# Fitting a nanobody to a Microviridae nonstructural protein

How does a binder cover a surface where oily side chains lie among polar and charged ones? Burying the oily groups pays, but each polar group that loses its water needs a new partner. That is the problem a nanobody faces on this nonstructural protein from Microviridae sp. All structures and binding effects here are model predictions, and none is an experimental finding.

Target sequence: MQKVICSVRDITANVYSNPFTSQNVQTAMRDFAHACRDEASQLFKNPEDFQLFQLGTFDDDLGVIVGSEPKLVANATQFSLSKGE

Starting nanobody: QVQLVESGGGLVQAGGSLRLSCTASGRTSSIQFGAWFRQAPGKEREFLATVDWDNSNTYYMDSVKGRFTISRDKGKNTVYLQMDSLKPEDTAVYYCTASLSERKPKVYWGQGTQVTVSS

The predicted pose of the binder on its target:
């Protein structure tokens, strides 16, 4: 089965988080969207700084990682209500 | 600067359908994502769906999955929300957004369009 490999980019720090896997892009988006609504998270506090990227795939049957150019999947601002509202 | 204008709202009976449109004008060449939110009276605004401008990949909240379909037409700079099987609890002001690539991602909001679903 192929899973997606994702990372959260902090634009201000100019770094990508440690990569993580998800079942597919939809589950990565769900988890990212939930984090954007978590009042304790930096994604909620500073949504303009964070983006979700797909970096590649992981085949858990073959043990193979295939990387690609980072593909922007979502901006944290897509899911957050503005703090001024 | 981008301006967003929603249209297609109105009154519909439960079980009916509406199609909302959201047209972007201004500096539209850097749109990355489109999205729809809604806000019912006395409730918090909620995210509904988003679409990737480049590859049309979508994501939906469970409350609307299977009933609502988001899409976009790059040539018309328009985001759509097809709403089927409408319920009275879908009554709300519906807002579109567009996320643009600037120095940091920037989100623009439309003025909203009213959808009223009668029982």
């Amino acid at each position: 089965m192929q899973k997606v490999i994702c990372s959260v980019r902090d634009i201000t720090a100019n770094v990508y988080s440690n990569p993580f896997t998800s079942q597919n892009v939809q589950t990565a988006m769900r988890d990212f969207a939930h984090a954007c609504r978590d009042e304790a998270s930096q994604l909620f506090k500073n949504p303009e700084d964070f983006q979700l990227f797909q970096l590649g795939t992981f085949d858990d049957d073959l043990g193979v990682i295939v990387g690609s150019e980072p593909k922007l999947v979502a901006n944290a601002t897509q899911f957050s209500l503005s703090k001024g509202e | 600067q981008v301006q967003l204008v929603e249209s297609g709202g109105g009154l519909v009976q439960a079980g009916g359908s509406l199609r909302l449109s959201c047209t972007a004008s201004g500096r539209t060449s850097s749109i990355q994502f489109g999205a729809w939110f809604r806000q019912a009276p006395g409730k918090e605004r909620e995210f509904l769906a988003t679409v990737d401008w480049d590859n049309s990949n979508t994501y939906y909240m469970d409350s609307v999955k299977g009933r609502f379909t988001i899409s976009r037409d790059k040539g018309k700079n328009t985001v759509y929300l097809q709403m089927d099987s409408l319920k009275p609890e879908d009554t709300a002001v519906y807002y579109c957004t567009a996320s643009l690539s600037e120095r940091k991602p920037k989100v623009y909001w439309g003025q909203g369009t009213q959808v009223t679903v009668s029982s």

Numbering runs sequentially along each chain, with no antibody scheme. Mutations are always in the binder, and each mutant is compared with the parent sequence, the best design so far.

## Q32R + N57F

Does Q32R + N57F diminish binding? No, the prediction is that binding improves. In CDR1, Q32 hydrogen-bonds to target N75, whereas the longer R32 lies against target L72 and bonds to its backbone. In CDR2, N57 has no lasting contact, but F57 covers target V25, Q26 and M29, a partly oily helical patch suited to a ring. Either could supply the gain, and both are carried forward.

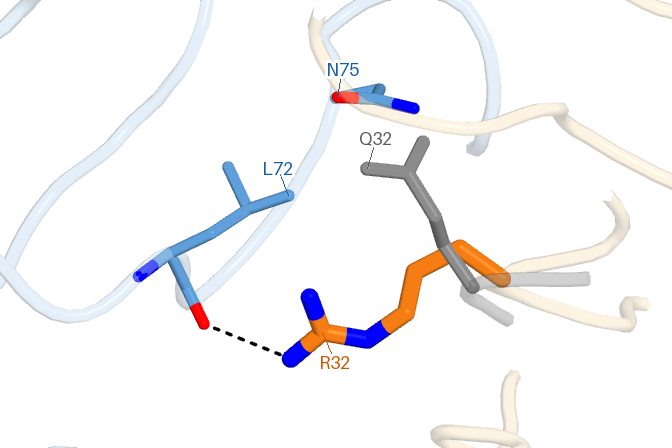
Q32R near target L72 and N75, with the old side chain gray, the new one orange and target residues blue. Each close-up shows one of several predicted models, with close polar atoms joined by dashes; only those that persist from model to model count as bonds in the text.

## T50A + Y59F

After T50A + Y59F, how does the binder compare with the parent sequence? It is predicted to bind far worse. Both CDR2 positions lose a hydroxyl. A50 gives up threonine's hydrogen bond to target Q78 and its contact with F79, while F59 keeps target R30 and A33 but loses M29 and F79. Uncovering the target's F79 may be a shared cost.

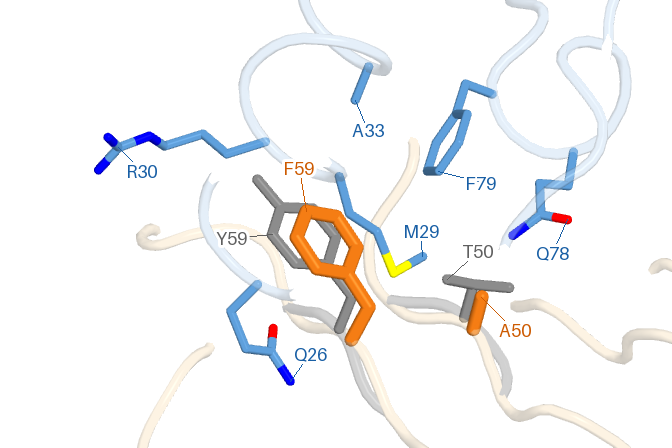
T50A and Y59F beside target Q26, M29, R30, A33, Q78 and F79.

## R32K + T58A

What does R32K + T58A do to the design? It probably underperforms the parent sequence. K32 still rests on target L72 but no longer bonds to its backbone. A58 keeps the hydrogen bond to target Q26, which uses the binder's main chain. Arginine's lost bond is the likelier cost, suggesting that positive charge alone is not enough here.

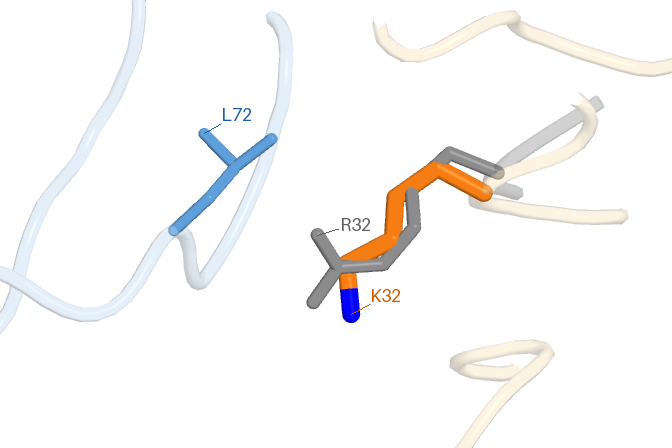
R32K next to target L72.

## F33V + L100Y

Would you expect F33V + L100Y to loosen the binder's hold? It does in the prediction, severely. In the parent sequence, F33 of CDR1 spans target L72, V73, A74, N75 and Q78, and the backbone of L100 in CDR3 bonds to target N75. The mutant cannot be placed reliably, so its contacts are unknown. Valine may be too small, tyrosine too bulky, or both.

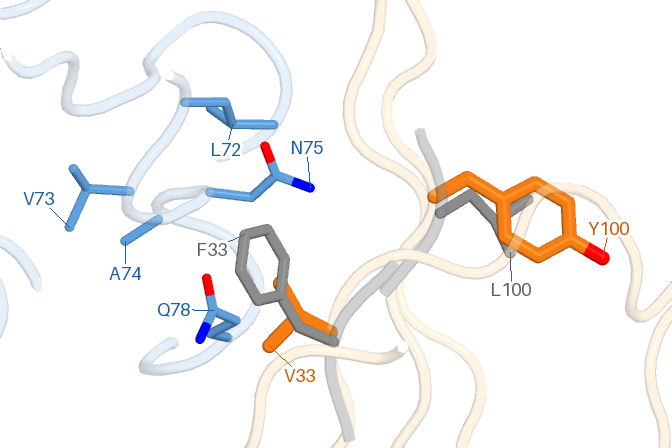
F33V and L100Y, laid onto the earlier design's pose, with target L72, V73, A74, N75 and Q78.

## R32W + E102S

Is binding weakened in R32W + E102S? Yes, by prediction it is. W32 keeps no stable contact where arginine held target L72, and its neighbor F33 slips off target V73 and A74. Position 102 in CDR3 only grazes the target either way, so the rigid ring at 32 seems the more likely cause.

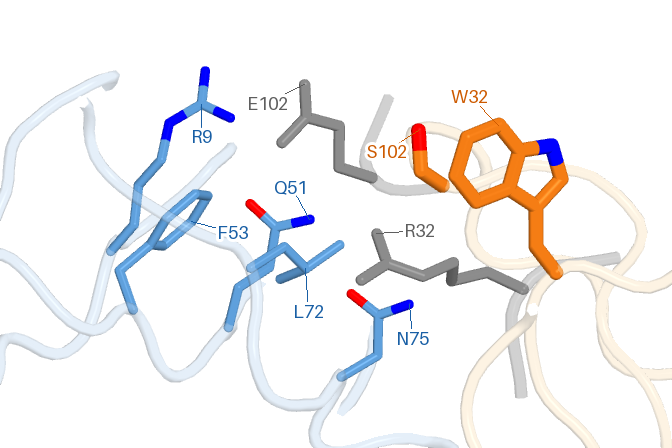
R32W and E102S with target R9, Q51, F53, L72 and N75.

## S99D + V107K

How does S99D + V107K compare with the parent sequence? It is predicted to bind better. In CDR3, D99 drops serine's hydrogen bond to target N75, keeps the one to T77, and settles against T77 and Q78. K107 retains valine's contact with target T77 and adds bonds to the backbone of T77 and S80, plausibly because its amine can reach their carbonyls. Both mutations join the parent sequence.

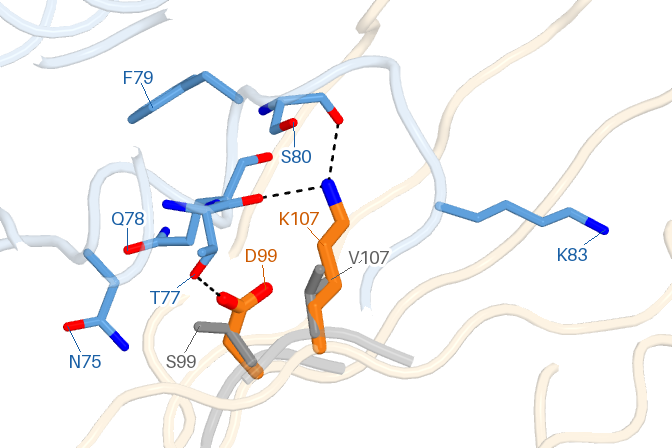
S99D and V107K with target N75, T77, Q78, F79, S80 and K83.

## T50I + K106R

What is the effect of T50I + K106R? The mutant probably falls far short of the parent sequence. I50 touches target Q78 but cannot hydrogen-bond to it, and loses F79. Position 106 in CDR3 makes no sustained contact before or after, though nearby K104 loses its salt bridge to target D49. Together with the alanine result, this suggests that position 50 needs a small polar side chain.

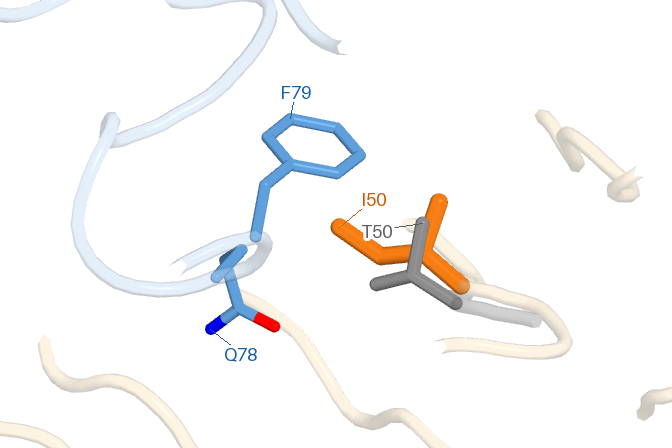
T50I beside target Q78 and F79.

## F33Q + Y59V

Should F33Q + Y59V loosen the grip? The model says yes, and greatly. The mutant loses the ring covering target L72 to N75 and the ring covering target M29, R30 and F79. No dependable binding arrangement emerges. Losing so much aromatic surface is a plausible cause, but the two effects cannot be separated.

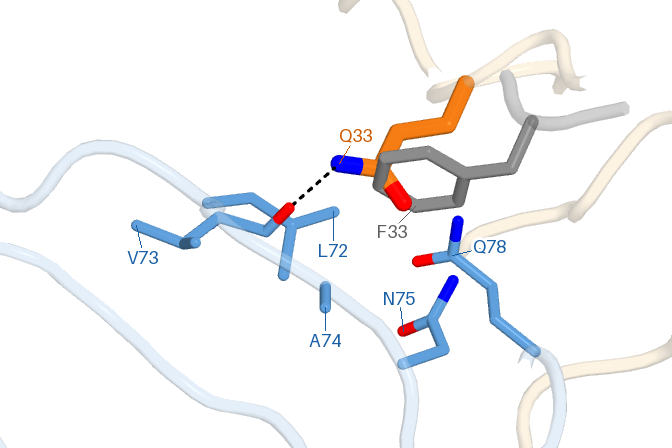
F33Q with target L72, V73, A74, N75 and Q78.

## R32Y + L100Y

Does binding suffer with R32Y + L100Y? Yes, the predicted loss is large. Y32, like tryptophan before it, fails to replace arginine's hold on target L72. Y100 only brushes target N75, where leucine's backbone made a hydrogen bond. Both mutants carrying Y100 fare very poorly, although each has a second suspect mutation.

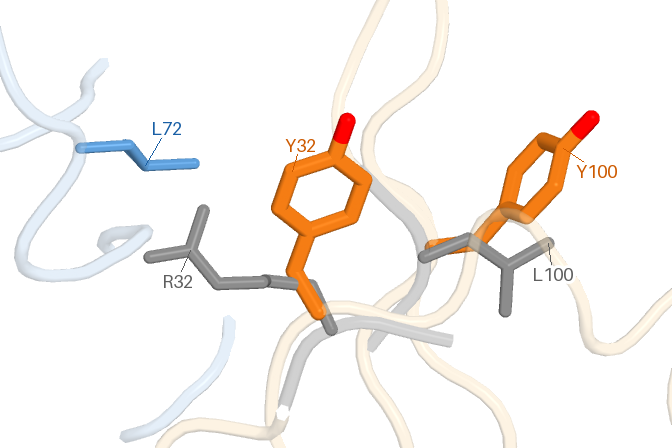
R32Y and L100Y near target L72.

## D99S + K107L

Where does D99S + K107L stand against the parent sequence? Its predicted binding is far worse. S99 regains the bond to target N75 but loses aspartate's snug fit against T77 and Q78. L107 touches target T77 yet has no amine for the backbone of T77 and S80, and the binder's W109 leaves target L81. This nearly reverses S99D + V107K and supports that pair's value.

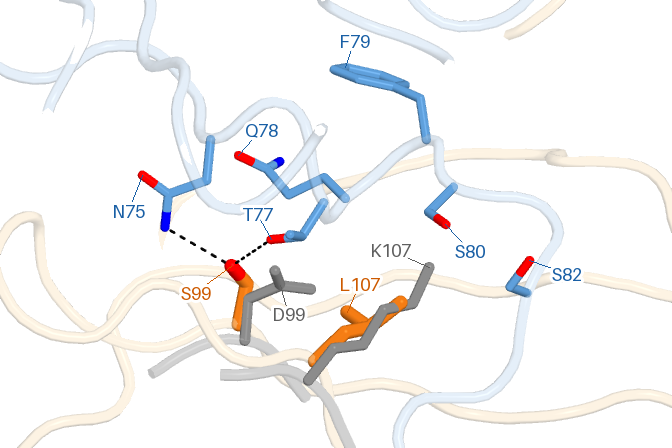
D99S and K107L with target N75, T77, Q78, F79, S80 and S82.

## D52F + P105K

How does D52F + P105K affect the binder? It probably performs far below the parent sequence. In CDR2, D52 only skims target L72, and F52 gains a contact with V73. In CDR3, however, K105 loses proline's contacts with target I11 and N75, and D99 sits less closely against target T77 and Q78. Proline's rigid ring may help shape this loop.

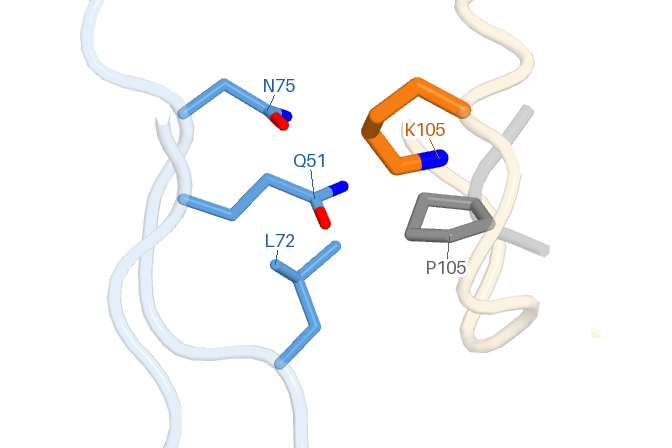
P105K, with the old binder laid onto the new pose, near target Q51, L72 and N75.

## S30G + L100V

Would S30G + L100V slacken the hold? No, it is predicted to tighten it. Position 30 in CDR1 has no stable target contact either way, and V100 actually loses leucine's backbone bond to target N75. Meanwhile the binder's D99 gains a hydrogen bond to target N75, and K104 one to target T12. The benefit may come indirectly through loop shape. Both mutations are kept.

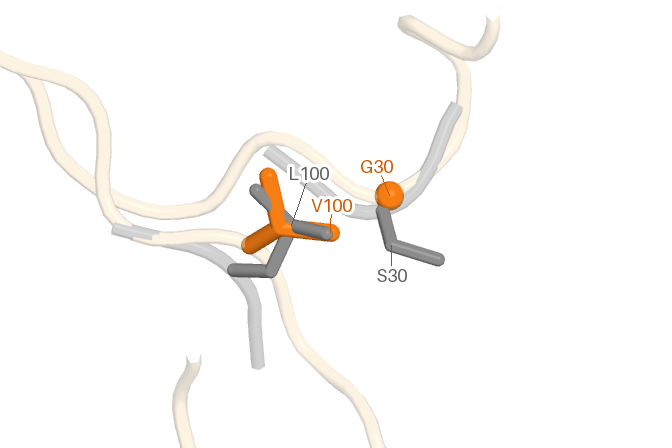
S30G and L100V, with no target residue close enough to be drawn.

## N55T + E102G

Is binding reduced in N55T + E102G? No, the model finds it enhanced. T55 in CDR2 loses asparagine's faint contact with target K71, and position 102 stays clear of the target before and after. The contacts do not explain this gain. Both mutations pass into the parent sequence.

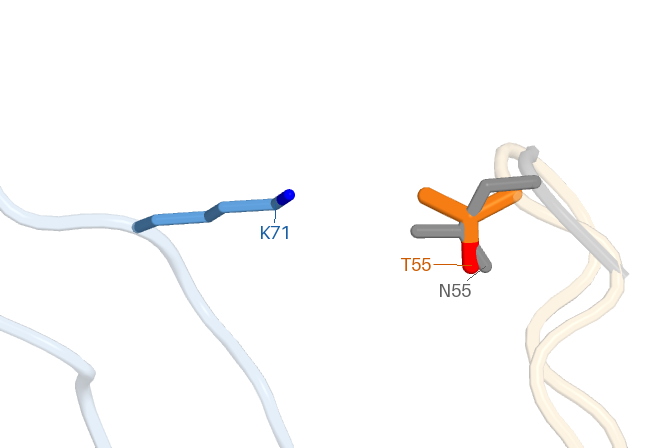
N55T near target K71.

## F33G + R103P

Following F33G + R103P, how does binding compare? It is predicted to be far worse. Glycine has no side chain, so the broad contact of F33 with the target's strand shrinks to a trace at Q78. Position 103 in CDR3 remains a marginal neighbor of target I11. The missing ring is the likelier cause, though proline could also distort CDR3.

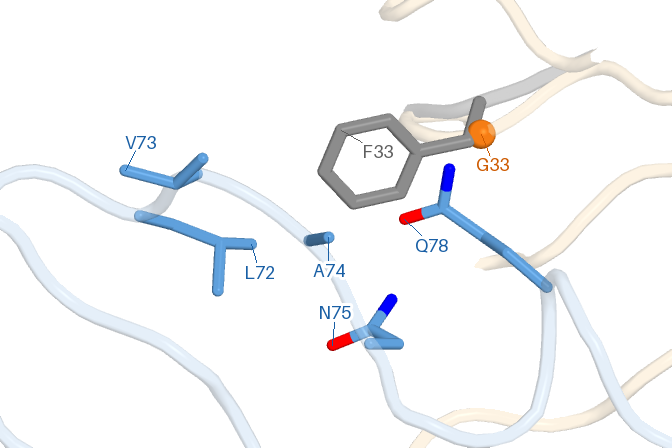
F33G with target L72, V73, A74, N75 and Q78.

## R103F + P105S

What should we make of R103F + P105S? It probably underperforms the parent sequence. F103 makes fuller contact with target I11 than arginine does. S105 keeps proline's contact with target N75, touches T77, and hydrogen-bonds to N75 and, backbone to backbone, to E48. However, D99 loses its own bond to target N75. The new contacts may not repay that loss or the greater freedom of a loop without proline.

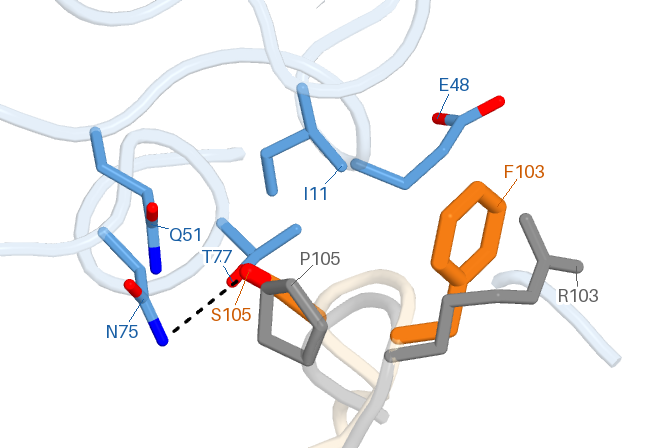
R103F and P105S with target I11, E48, Q51, N75 and T77.

## F57L + K107F

Do you expect F57L + K107F to weaken the hold? It does, sharply, in the model. L57 keeps target M29 but misses V25 and Q26. F107 lies against target T77, K83 and G84 without lysine's backbone hydrogen bonds, and W109 again leaves target L81. Oily bulk seems a poor substitute for a donor at 107, although the smaller residue at 57 may share the cost.

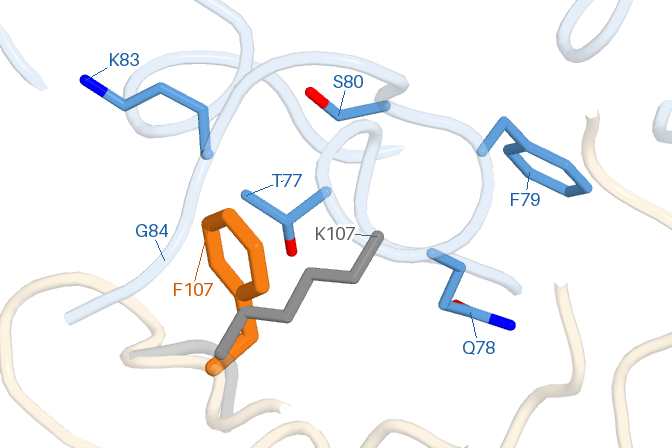
K107F with target T77, Q78, F79, S80, K83 and G84.

## F33M + Y59W

Is binding diminished by F33M + Y59W? Yes, greatly, according to the prediction. Methionine is hydrophobic, yet it holds none of the contacts of F33. The larger W59 keeps target F79 but trades M29 and R30 for A33 and H34. The binder shifts, and R32 moves its bond from the backbone of target L72 to that of V73. Shape appears to matter as well as oiliness.

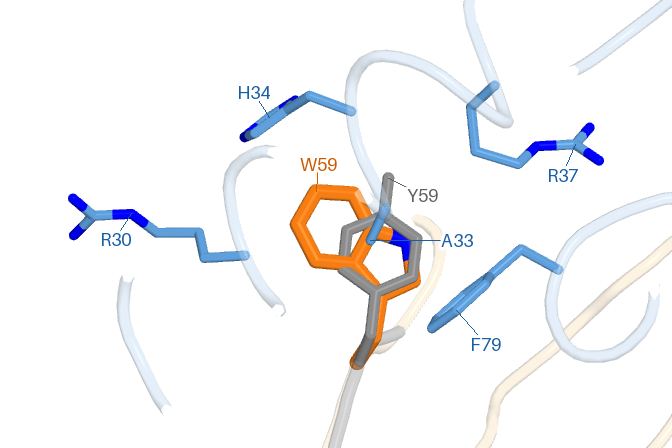
Y59W, with the old binder laid onto the new pose, near target R30, A33, H34, R37 and F79.

## K104I + P105T

How does K104I + P105T measure up to the parent sequence? It is predicted to bind far worse. K104 lies along target I11 and E48, hydrogen-bonds to T12 and forms a salt bridge with D49. The short, uncharged I104 sustains none of this. T105 keeps proline's contact with target N75 and adds a bond to the backbone of E48, which apparently cannot compensate.

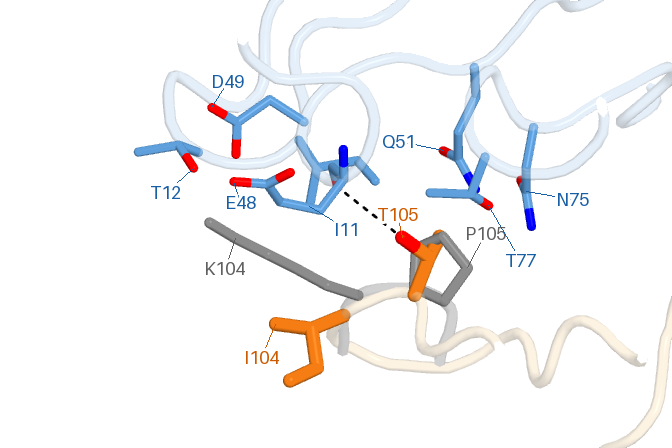
K104I and P105T with target I11, T12, E48, D49, Q51, N75 and T77.

## S101N + R103E

What difference does S101N + R103E make? It probably matches the parent sequence, which stays in place. In CDR3, N101 gains only a glancing contact with target L72, and position 103 just brushes target I11 with either charge. Such peripheral positions plausibly tolerate even a charge reversal.

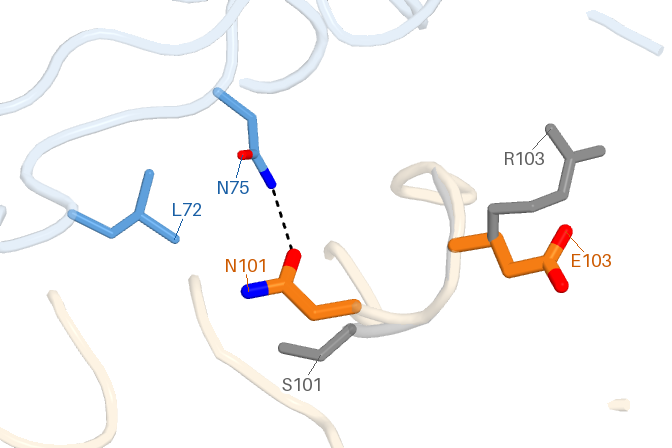
S101N and R103E near target L72 and N75.

## What this target wants from a binder

The best design carries S30G + Q32R + N55T + N57F + S99D + L100V + E102G + V107K. It is predicted to bind far better than the starting nanobody, with a confidently modelled interface.

Final sequence: QVQLVESGGGLVQAGGSLRLSCTASGRTSGIRFGAWFRQAPGKEREFLATVDWDTSFTYYMDSVKGRFTISRDKGKNTVYLQMDSLKPEDTAVYYCTADVSGRKPKKYWGQGTQVTVSS

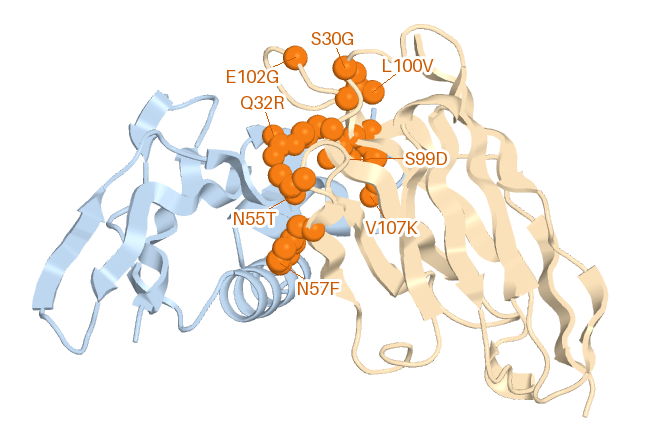
The whole final complex, with the target pale blue, the binder pale orange and side chains that differ from the start as orange spheres.

Because the mutations come in pairs, preferences at single positions are inferences. The predictions favor well-fitted aromatic rings on the binder: F33 across the target's L72 to N75 strand, F57 on target V25, Q26 and M29, and Y59 on target M29, R30 and F79. Framework residues F37, F47 and W109 cover the target's stretch from F79 to K83.

Around these rings, the predictions favor polar groups that reach specific partners. The binder's R32 bonds to the backbone of target L72, T50 to target Q78, and D99 to target N75 and T77. Long lysines suit CDR3, with K104 reaching target T12 and D49, and K107 the backbone of target T77 and S80. The binder's K106 also pairs with target E85 in the final model.

The predictions disfavor replacing the rings at 33 and 59, putting aromatics at 32 or 100, removing the hydroxyl at 50 or the proline at 105, and exchanging the lysines at 104 and 107 for hydrophobic residues. They also favor some changes with no direct contact, such as N55T + E102G, so the loops deserve attention even where they do not touch the target.